Minibinder design against a Plesiocystis pacifica STAS/SEC14 domain-containing protein

Target sequence: MSQVPRAPLVWQKSPVFSPTQTGPLDFVVSENLPPQPLTALVGLPPRPSPAARTQTVLRGAGWLLASGAFAVPGGCWHIRVRRQEYEGAETWGALLEGLIEHSEVEGERAIYLDLEKAPRISGLEATEALGALLAHCEAKGWPVAVVIAGDLIQKARVLRLLGHHAPLTARCVMSRAAALRWLKLAPRLAAL

Starting binder, 89 residues: DEEEKRERVARRLRRMLLRLIDAEEEEDSELLWELMVAFYRFFKKNWELIPVKSFEGMMRILREEITNEAMRRLIEEIEEEFERLHRRR

Predicted starting complex, target first:
């Protein structure tokens, strides 16, 4: 029970968050992340902060949902799913509930969905649950960048889901740069 | 219904624009050319249903995303044709 009860709205406050229990904690555990957003490191303008507010960070078995990940129009949620502790449909259901619960407060309107270390999407219930998350984002007009590794089977499965549930808002990409290009482009396309 | 028709045209143009961007990223020059010609033909057939600001936004996106020199010239020809069509009115 060594974890500190977390009010993880401050992205750097959880030292007990350490990677001791699993490998999927590395992104948020990094207090070595600079206090500035990643976009400042690559020369992009930082996202304006309307007030001194804390980052929302939610975690569950095999998944992470964090606000304020990148400086893109309308803000960006970072979702990461890892094979360890992945619970299929329950994982996607928890992520969707988290998005619904926190979207009014955070104002983020885009999704960086990191599946680079996720299991291949399989099983009817899990596939339908991910589809529901994608469809929710499509109905809201929220662009989604689904980032995968070089797994062609996973790519085919993701493309099928996107075509069915989110044809205008979601794209499957294989790099962070491609994901950010899409998230910046999509609002301009929606405004046409 | 006239509004329904405008919405169908807008959705089709958005999908065509996405295909153009994908073809450019894949460096598929033959597909990119075919898609640009299809885009131009669709535009000429439906230009009255396309708001001016939407067209200008689409062309700005294409100029920024398409680096192929032959395609940039075609984009310019489409923009010039759009201006001619609107001037005729």
């Amino acid at each position: 029970m060594s974890q500190v009860p977390r009010a993880p709205l401050v992205w750097q406050k959880s030292p007990v968050f350490s990677p001791t229990q699993t490998g999927p904690l590395d992104f948020v555990v990094s207090e070595n992340l600079p206090p500035q957003p990643l976009t400042a490191l690559v020369g992009l303008p930082p996202r304006p902060s309307p007030a001194a507010r804390t980052q929302t960070v939610l975690r569950g078995a095999g998944w992470l949902l964090a606000s304020g990940a990148f400086a893109v129009p309308g803000g960006c949620w970072h979702i990461r799913v890892r094979r360890q502790e992945y619970e299929g449909a329950e994982t996607w259901g928890a992520l969707l509930e988290g998005l619904i619960e926190h979207s009014e407060v955070e104002g983020e309107r885009a999704i960086y969905l990191d599946l680079e270390k996720a299991p291949r999407i399989s099983g009817l219930e899990a596939t339908e649950a991910l589809g529901a998350l994608l469809a929710h984002c499509e109905a809201k007009g929220w662009p989604v960048a689904v980032v995968i590794a070089g797994d062609l089977i996973q790519k085919a499965r993701v493309l099928r889901l996107l075509g069915h549930h989110a044809p205008l808002t979601a794209r499957c990409v294989m790099s962070r740069a491609a994901a950010l290009r899409w998230l910046k482009l999509a609002p301009r396309l929606a405004a046409l | 219904d006239e509004e329904e028709k405008r919405e169908r045209v807008a959705r089709r143009l958005r999908r065509m624009l996405l295909r153009l961007i994908d073809a450019e990223e894949e460096e598929d020059s033959e597909l990119l050319w075919e898609l640009m010609v299809a885009f131009y033909r669709f535009f000429k057939k439906n230009w009255e249903l396309i708001p001016v600001k939407s067209f200008e936004g689409m062309m700005r996106i294409l100029r920024e995303e398409i680096t192929n020199e032959a395609m940039r010239r075609l984009i310019e020809e489409i923009e010039e044709e759009f201006e001619r069509l609107h001037r005729r009115r």

The site on this STAS/SEC14 protein combines hydrophobic residues (Pro167, Leu168, Trp182, Leu185, Leu189, Leu192) with basic ones (Lys155, Arg171, Arg181, Arg188). The binder meets it with helices 1 and 3. All structures and changes in binding here are predictions, not measurements. Mutations are in the binder, and each variant is compared with the reference, the best design so far.

Binding after Glu34→Lys and Gly57→Glu is predicted to improve. Gly57, in helix 3, only grazes the target's Leu192, whereas glutamate rests against it and forms a salt bridge with Arg188. Position 34, in helix 2, makes no lasting contact, so Glu57 is the likelier cause. This variant becomes the reference.

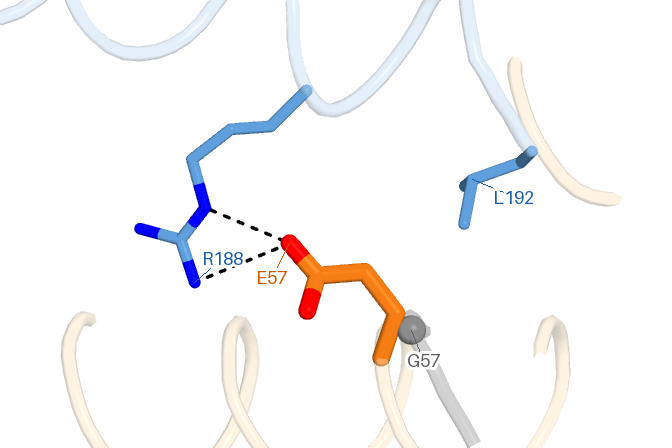
Gly57→Glu beside the target's Arg188 and Leu192, with old side chains gray, new ones orange and target residues blue. In every panel, a dashed line is a polar contact in that particular model; only those that persist from model to model count as bonds in the text.

The variant with Arg14→Asn and Leu18→Ala shows a large loss in predicted affinity, and no reliable pose emerges. In the reference, these helix 1 residues together cover the target's Leu168, Trp182, Leu189 and Leu192. Shorter side chains probably leave that hydrophobic surface uncovered.

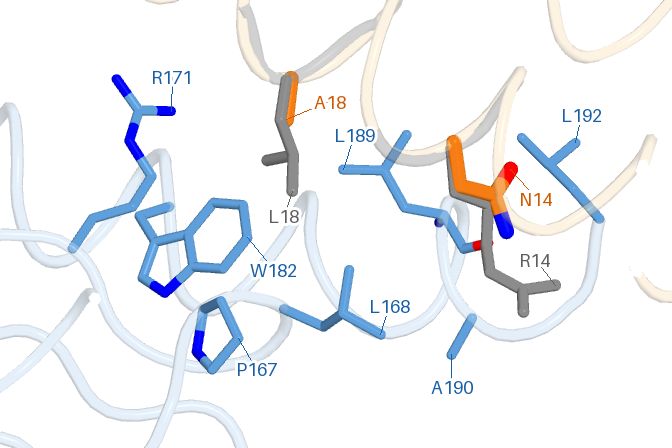
Arg14→Asn and Leu18→Ala, overlaid on the reference pose near target Leu168, Trp182 and Leu189.

Glu25→Pro and Glu57→Leu, placed in the reference, shift predicted binding sharply for the worse, leaving the placement uncertain. Neither replacement can keep the salt bridges, from Glu25 to the target's Arg171 and Arg181 and from Glu57 to Arg188. Proline may also distort helix 1.

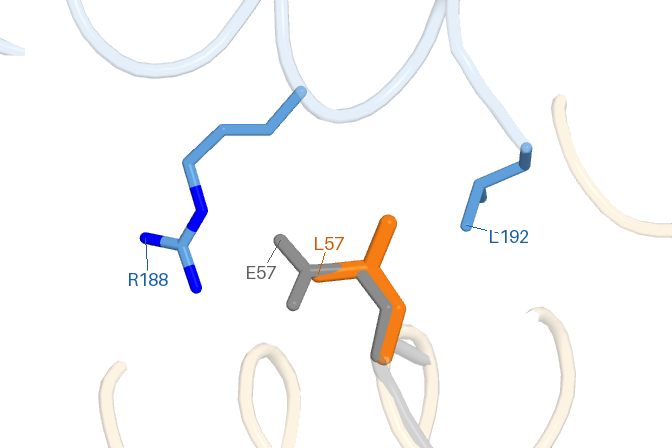
Glu57→Leu, overlaid on the reference pose near target Arg188 and Leu192.

Where Glu64→Met and Glu65→Gln are made, computed affinity falls steeply and the binder finds no clear position. These helix 3 glutamates pair with the target's Arg188 and Arg181, respectively, and neutral side chains give up that charge attraction.

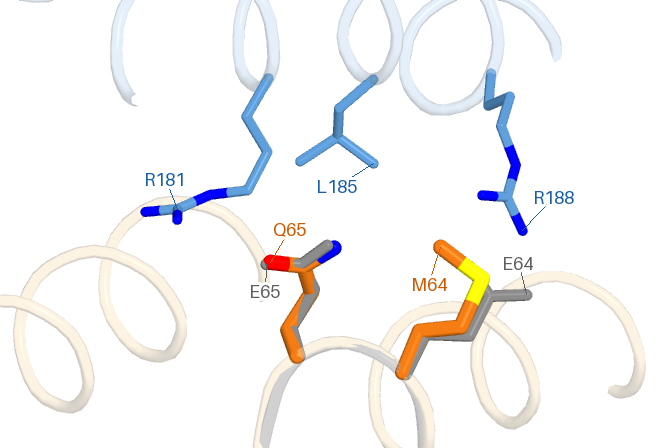
Glu64→Met and Glu65→Gln, overlaid on the reference pose near target Arg181, Leu185 and Arg188.

With Arg14→Met, Leu18→Glu, Glu26→Gln and Ile61→Trp present, the binder's hold is expected to loosen greatly, and no dependable complex forms. Glu18 would put a charge against the target's Leu168 and Trp182, Gln26 cannot keep a salt bridge to Lys155, and Trp61 may crowd Leu185 and Arg188. Their effects cannot be separated.

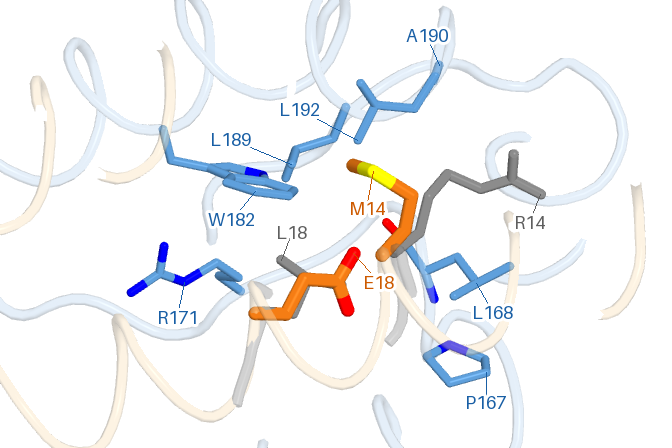
Leu18→Glu and Arg14→Met, overlaid on the reference pose near target Leu168, Trp182 and Leu189.

For Asp22→Thr, Ser54→Gly, Ile61→Val and Glu65→Met, the prediction is much weaker binding, without a settled pose. The variant removes the acids paired with the target's Arg171 and Arg181, and trims side chains lying against Leu192, Leu185 and Arg188. Any of these losses could contribute.

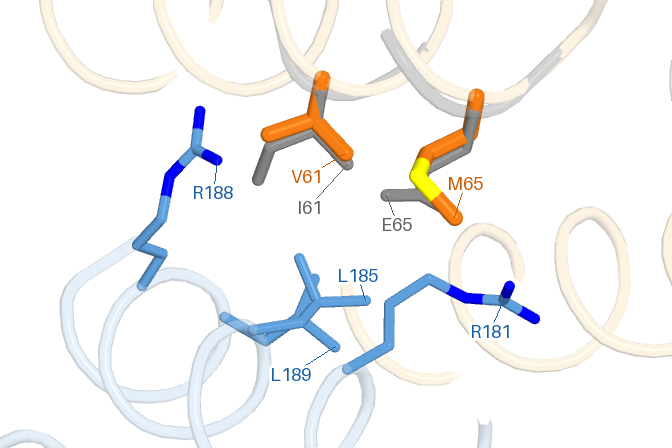
Ile61→Val and Glu65→Met, overlaid on the reference pose near target Arg181, Leu185 and Arg188.

Binding after Asp22→Asn and Glu57→Ile is predicted to be reduced, and the pose is uncertain. Asparagine keeps aspartate's shape but lacks its charge for the target's Arg171, while isoleucine cannot pair with Arg188. Shape and hydrophobic contact apparently do not make up for these salt bridges.

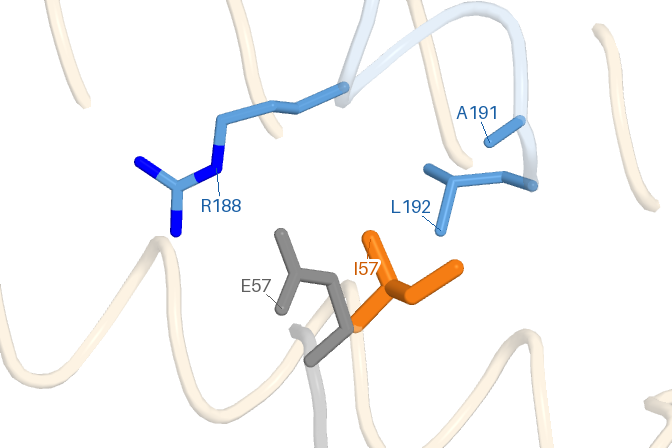
Glu57→Ile beside target Arg188, Ala191 and Leu192.

The variant with Leu17→Thr and Leu18→Phe suffers a large loss in modelled affinity and has no trustworthy pose. Both leucines touch the target's Leu189, and Leu18 also meets Leu168 and Trp182. Threonine offers less hydrophobic surface, and phenylalanine may be too bulky here.

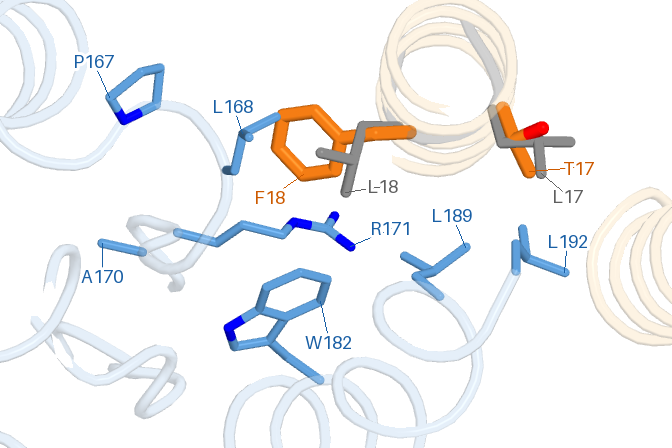
Leu18→Phe and Leu17→Thr, overlaid on the reference pose near target Leu168, Trp182 and Leu189.

Ala10→Ile, Arg15→Leu, Leu17→Ile and Glu26→Asp shift predicted binding strongly for the better. Ile10 sits against the target's Leu192, which alanine only brushed, and Leu15 covers Pro167 and Leu168, where arginine made little contact. Ile17 stays on Leu189, while Asp26 loses the salt bridge to Lys155. As the pose adjusts, the binder's Arg11 and Arg14 reach Leu168, and Arg14 leaves Leu192 and hydrogen-bonds to the backbone of Leu189. Better hydrophobic coverage plausibly explains the gain, and all four mutations carry forward.

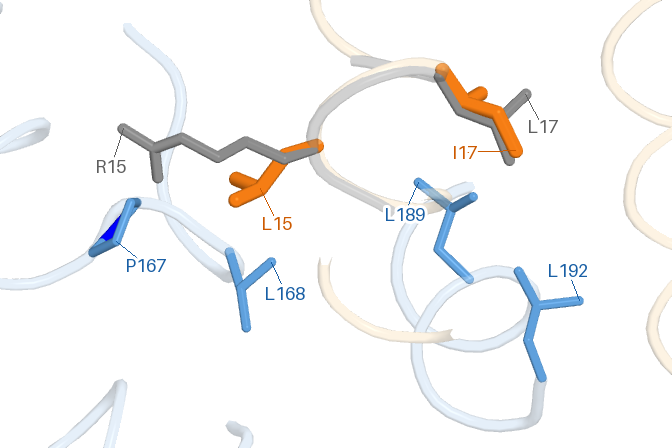
Leu17→Ile and Arg15→Leu near target Pro167, Leu168 and Leu189, with the old binder overlaid on the new pose.

Where Leu18→Ile, Arg19→Ala, Glu76→Ser and Glu80→Arg are made, computed affinity climbs. Ile18 keeps the target's Trp182 and Leu189 and adds Leu168, while the other three positions make no stable contact. In the shifted pose, the binder's Asp26 pairs with Lys155 and its Glu65 leans on Leu185. No mutation can be credited alone, and this variant becomes the reference.

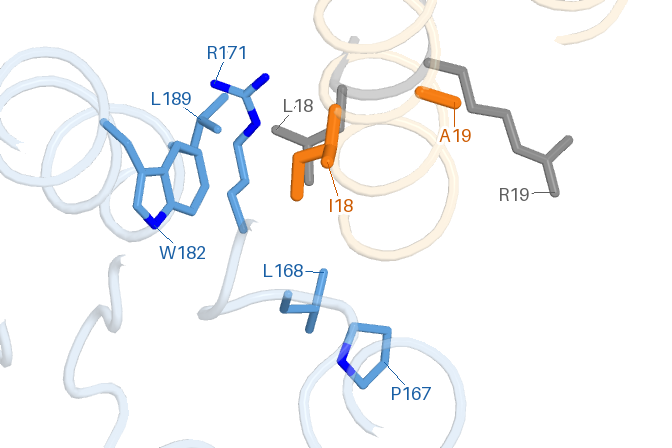
Leu18→Ile and Arg19→Ala near target Leu168, Trp182 and Leu189.

With Glu57→Lys and Glu65→Arg present, the hold is expected to loosen greatly. The binder adopts a different pose in which neither residue keeps steady contact. Repulsion is the likely reason, since both now carry the same charge as their former partners, the target's Arg188 and Arg181.

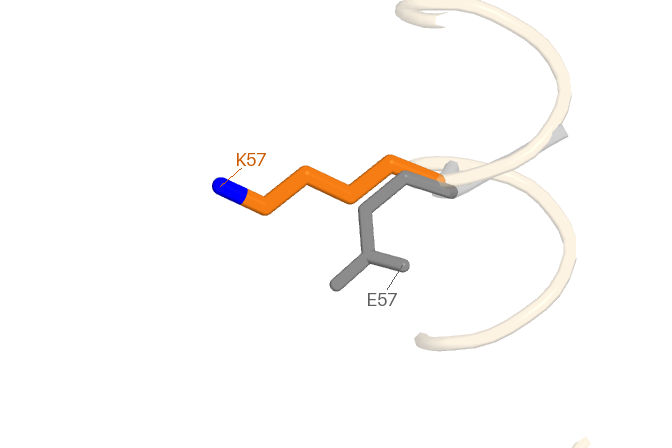
Glu57→Lys, with the old binder overlaid on the new pose and no target residue near enough to draw.

For Arg60→Gln and Glu65→Gln, predicted binding is about unchanged, and the reference stands. Gln60 removes a positive charge near the target's Arg188, while Gln65 loses the bridge to Arg181 but stays against Leu185. These effects may cancel, or both may be small. Tolerance of Gln65 here casts suspicion on Glu64→Met in the earlier pair, although the background differs.

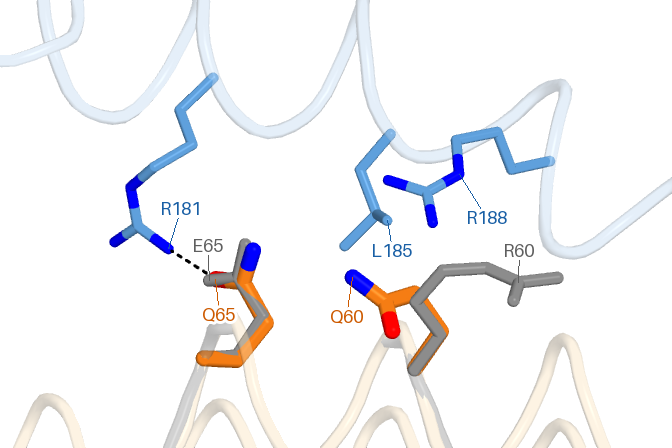
Glu65→Gln and Arg60→Gln near target Arg181, Leu185 and Arg188, with the old binder overlaid on the new pose.

Binding after Arg11→Ile, Arg14→Ile, Glu25→Gly and Glu57→Ala is predicted to be greatly reduced, with no well-defined pose. Both arginines lie against the target's Leu168, and isoleucine cannot reproduce Arg14's reach or side-chain hydrogen bonding near Leu189. The two glutamates' salt bridges disappear as well, so the cause is unresolved.

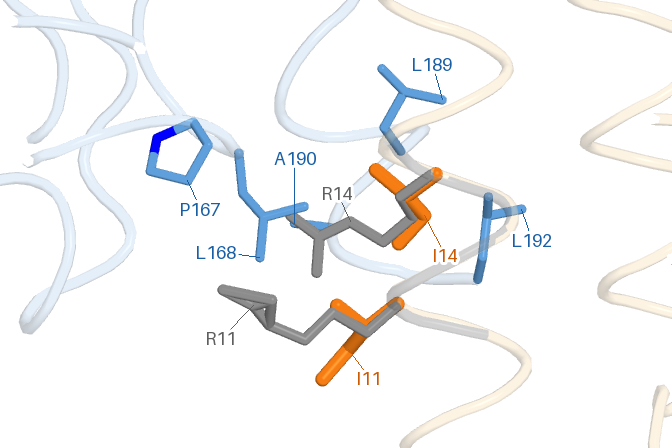
Arg14→Ile and Arg11→Ile, overlaid on the reference pose near target Leu168, Leu189 and Ala190.

The variant with Ile21→Leu and Glu25→Gln gains predicted affinity. Ile21 only skims the target's Arg171 and Leu185, whereas Leu21 nestles against Arg171 and makes a backbone hydrogen bond with it. Gln25 trades salt bridges to Arg171 and Arg181 for a hydrogen bond to the backbone of Cys172. A closer fit to this target strand seems to outweigh the lost charge, and both mutations are kept.

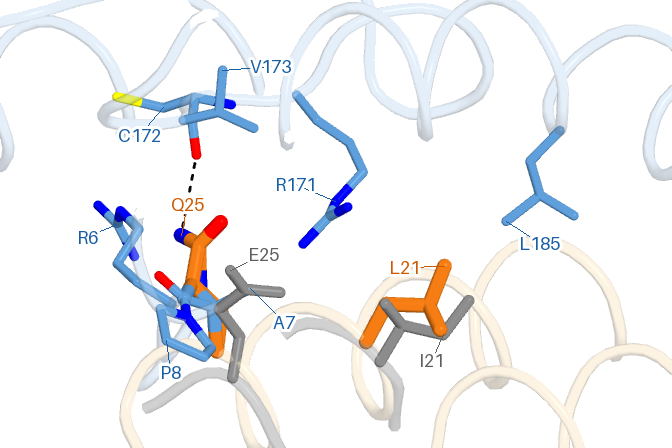
Glu25→Gln and Ile21→Leu near target Arg171, Cys172 and Val173.

Ile17→Tyr and Asp26→Gly shift predicted binding sharply for the worse. Tyr17 still touches the target's Leu189, but Gly26 loses the bridge to Lys155. An earlier variant improved while losing that bridge, so tyrosine's bulk or glycine's flexibility in the helix may also matter.

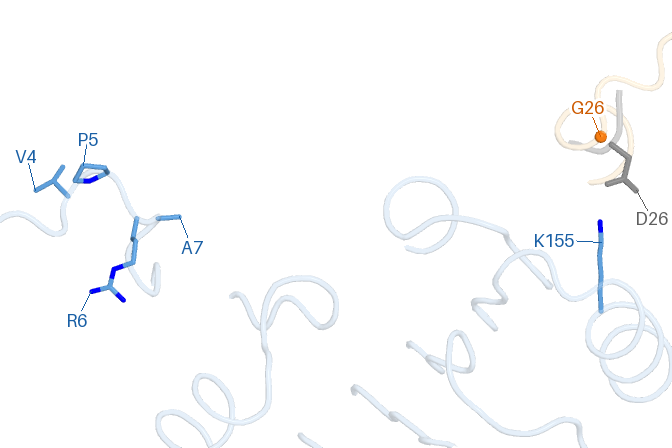
Asp26→Gly near target Arg6 and Lys155.

Where Glu24→Arg, Asp26→Phe, Glu57→Gln and Glu65→Asp are made, computed affinity drops steeply. Phe26 lies against the target's Lys155 and Met174, and Gln57 stays on Leu192, but both salt bridges are gone. The shorter Asp65 loses Arg181 and Leu185, and position 24 remains out of contact. Added positive charge overall probably suits this basic site poorly.

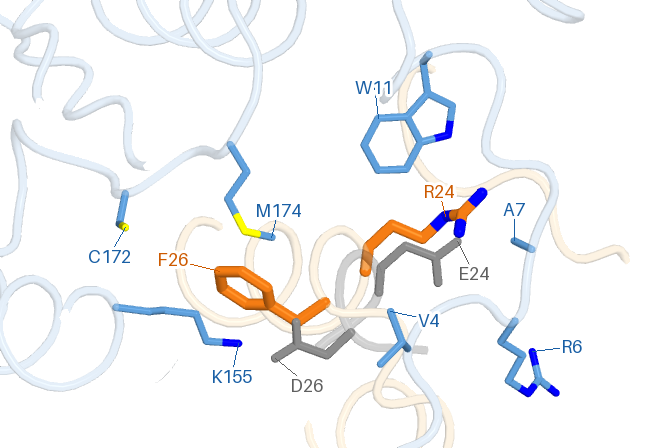
Asp26→Phe and Glu24→Arg near target Trp11, Lys155 and Met174.

With Glu24→Tyr and Asp28→Gln present, the hold is expected to stay about the same, so the reference remains. Neither position, in helix 1 and the following loop, steadily touches the target before or after. The pose shifts, bringing the binder's Trp33 and Val37 onto the target's Trp11 while Leu21 loses its packing against Arg171, possibly an even trade.

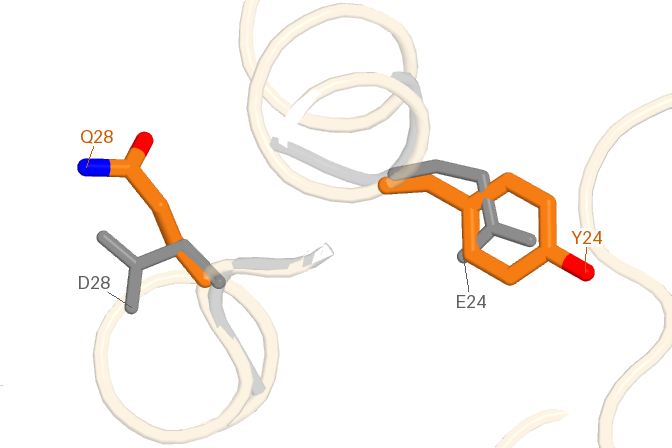
Glu24→Tyr and Asp28→Gln, with the old binder overlaid on the new pose and no target residue near enough to draw.

For Arg14→Asp and Ile18→Ser, the prediction is much weaker binding with no reliable placement. Arg14 covers the target's Leu168 and Leu189 and bonds to the latter's backbone, while Ile18 meets Leu168, Arg171 and Trp182. Short polar side chains probably cannot replace either.

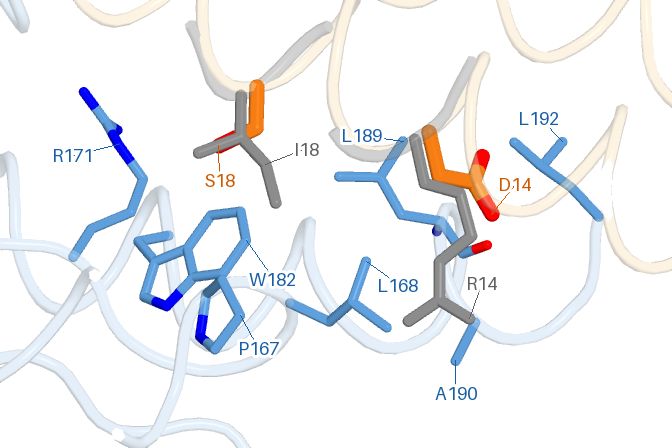
Ile18→Ser and Arg14→Asp, overlaid on the reference pose near target Leu168, Trp182 and Leu189.

The best design is the reference established by Ile21→Leu and Glu25→Gln. Its modelled interface is confident, and it is predicted to bind far better than the start.

Final binder: DEEEKRERVIRRLRLMIIALLDAEQDEDSELLWKLMVAFYRFFKKNWELIPVKSFEEMMRILREEITNEAMRRLISEIEREFERLHRRR

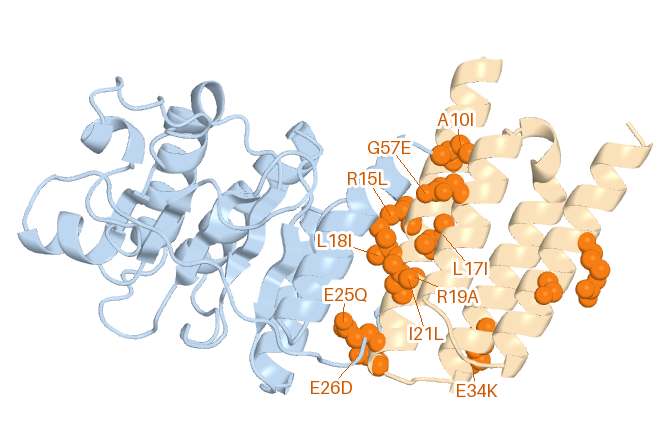
The final complex, with the target pale blue, the binder pale orange and side chains that differ from the start as orange spheres.

The predictions favor medium-sized aliphatic side chains along binder helix 1: Ile10 on the target's Leu192, Leu15 on Pro167 and Leu168, Ile17 on Leu189, and Ile18 on Leu168 and Trp182. Arg14 supplies both packing and a hydrogen bond, while Leu21 and neutral Gln25 engage the target strand at Arg171 and Cys172. In helix 3, Ile61 covers the target's Leu185 and Leu189.

Around this core, they favor binder acids facing target bases: Asp22 for Arg171, Asp26 for Lys155, and Glu57 and Glu64 for Arg188. Position 65 appears to accept glutamate or glutamine, both long enough to reach the target's Leu185. Because mutations came in groups, these individual preferences are inferences. The predictions argue against replacing Arg14, putting small, polar or aromatic residues at 18, introducing glycine or proline at helical contact positions, and placing positive charge at 57 and 65.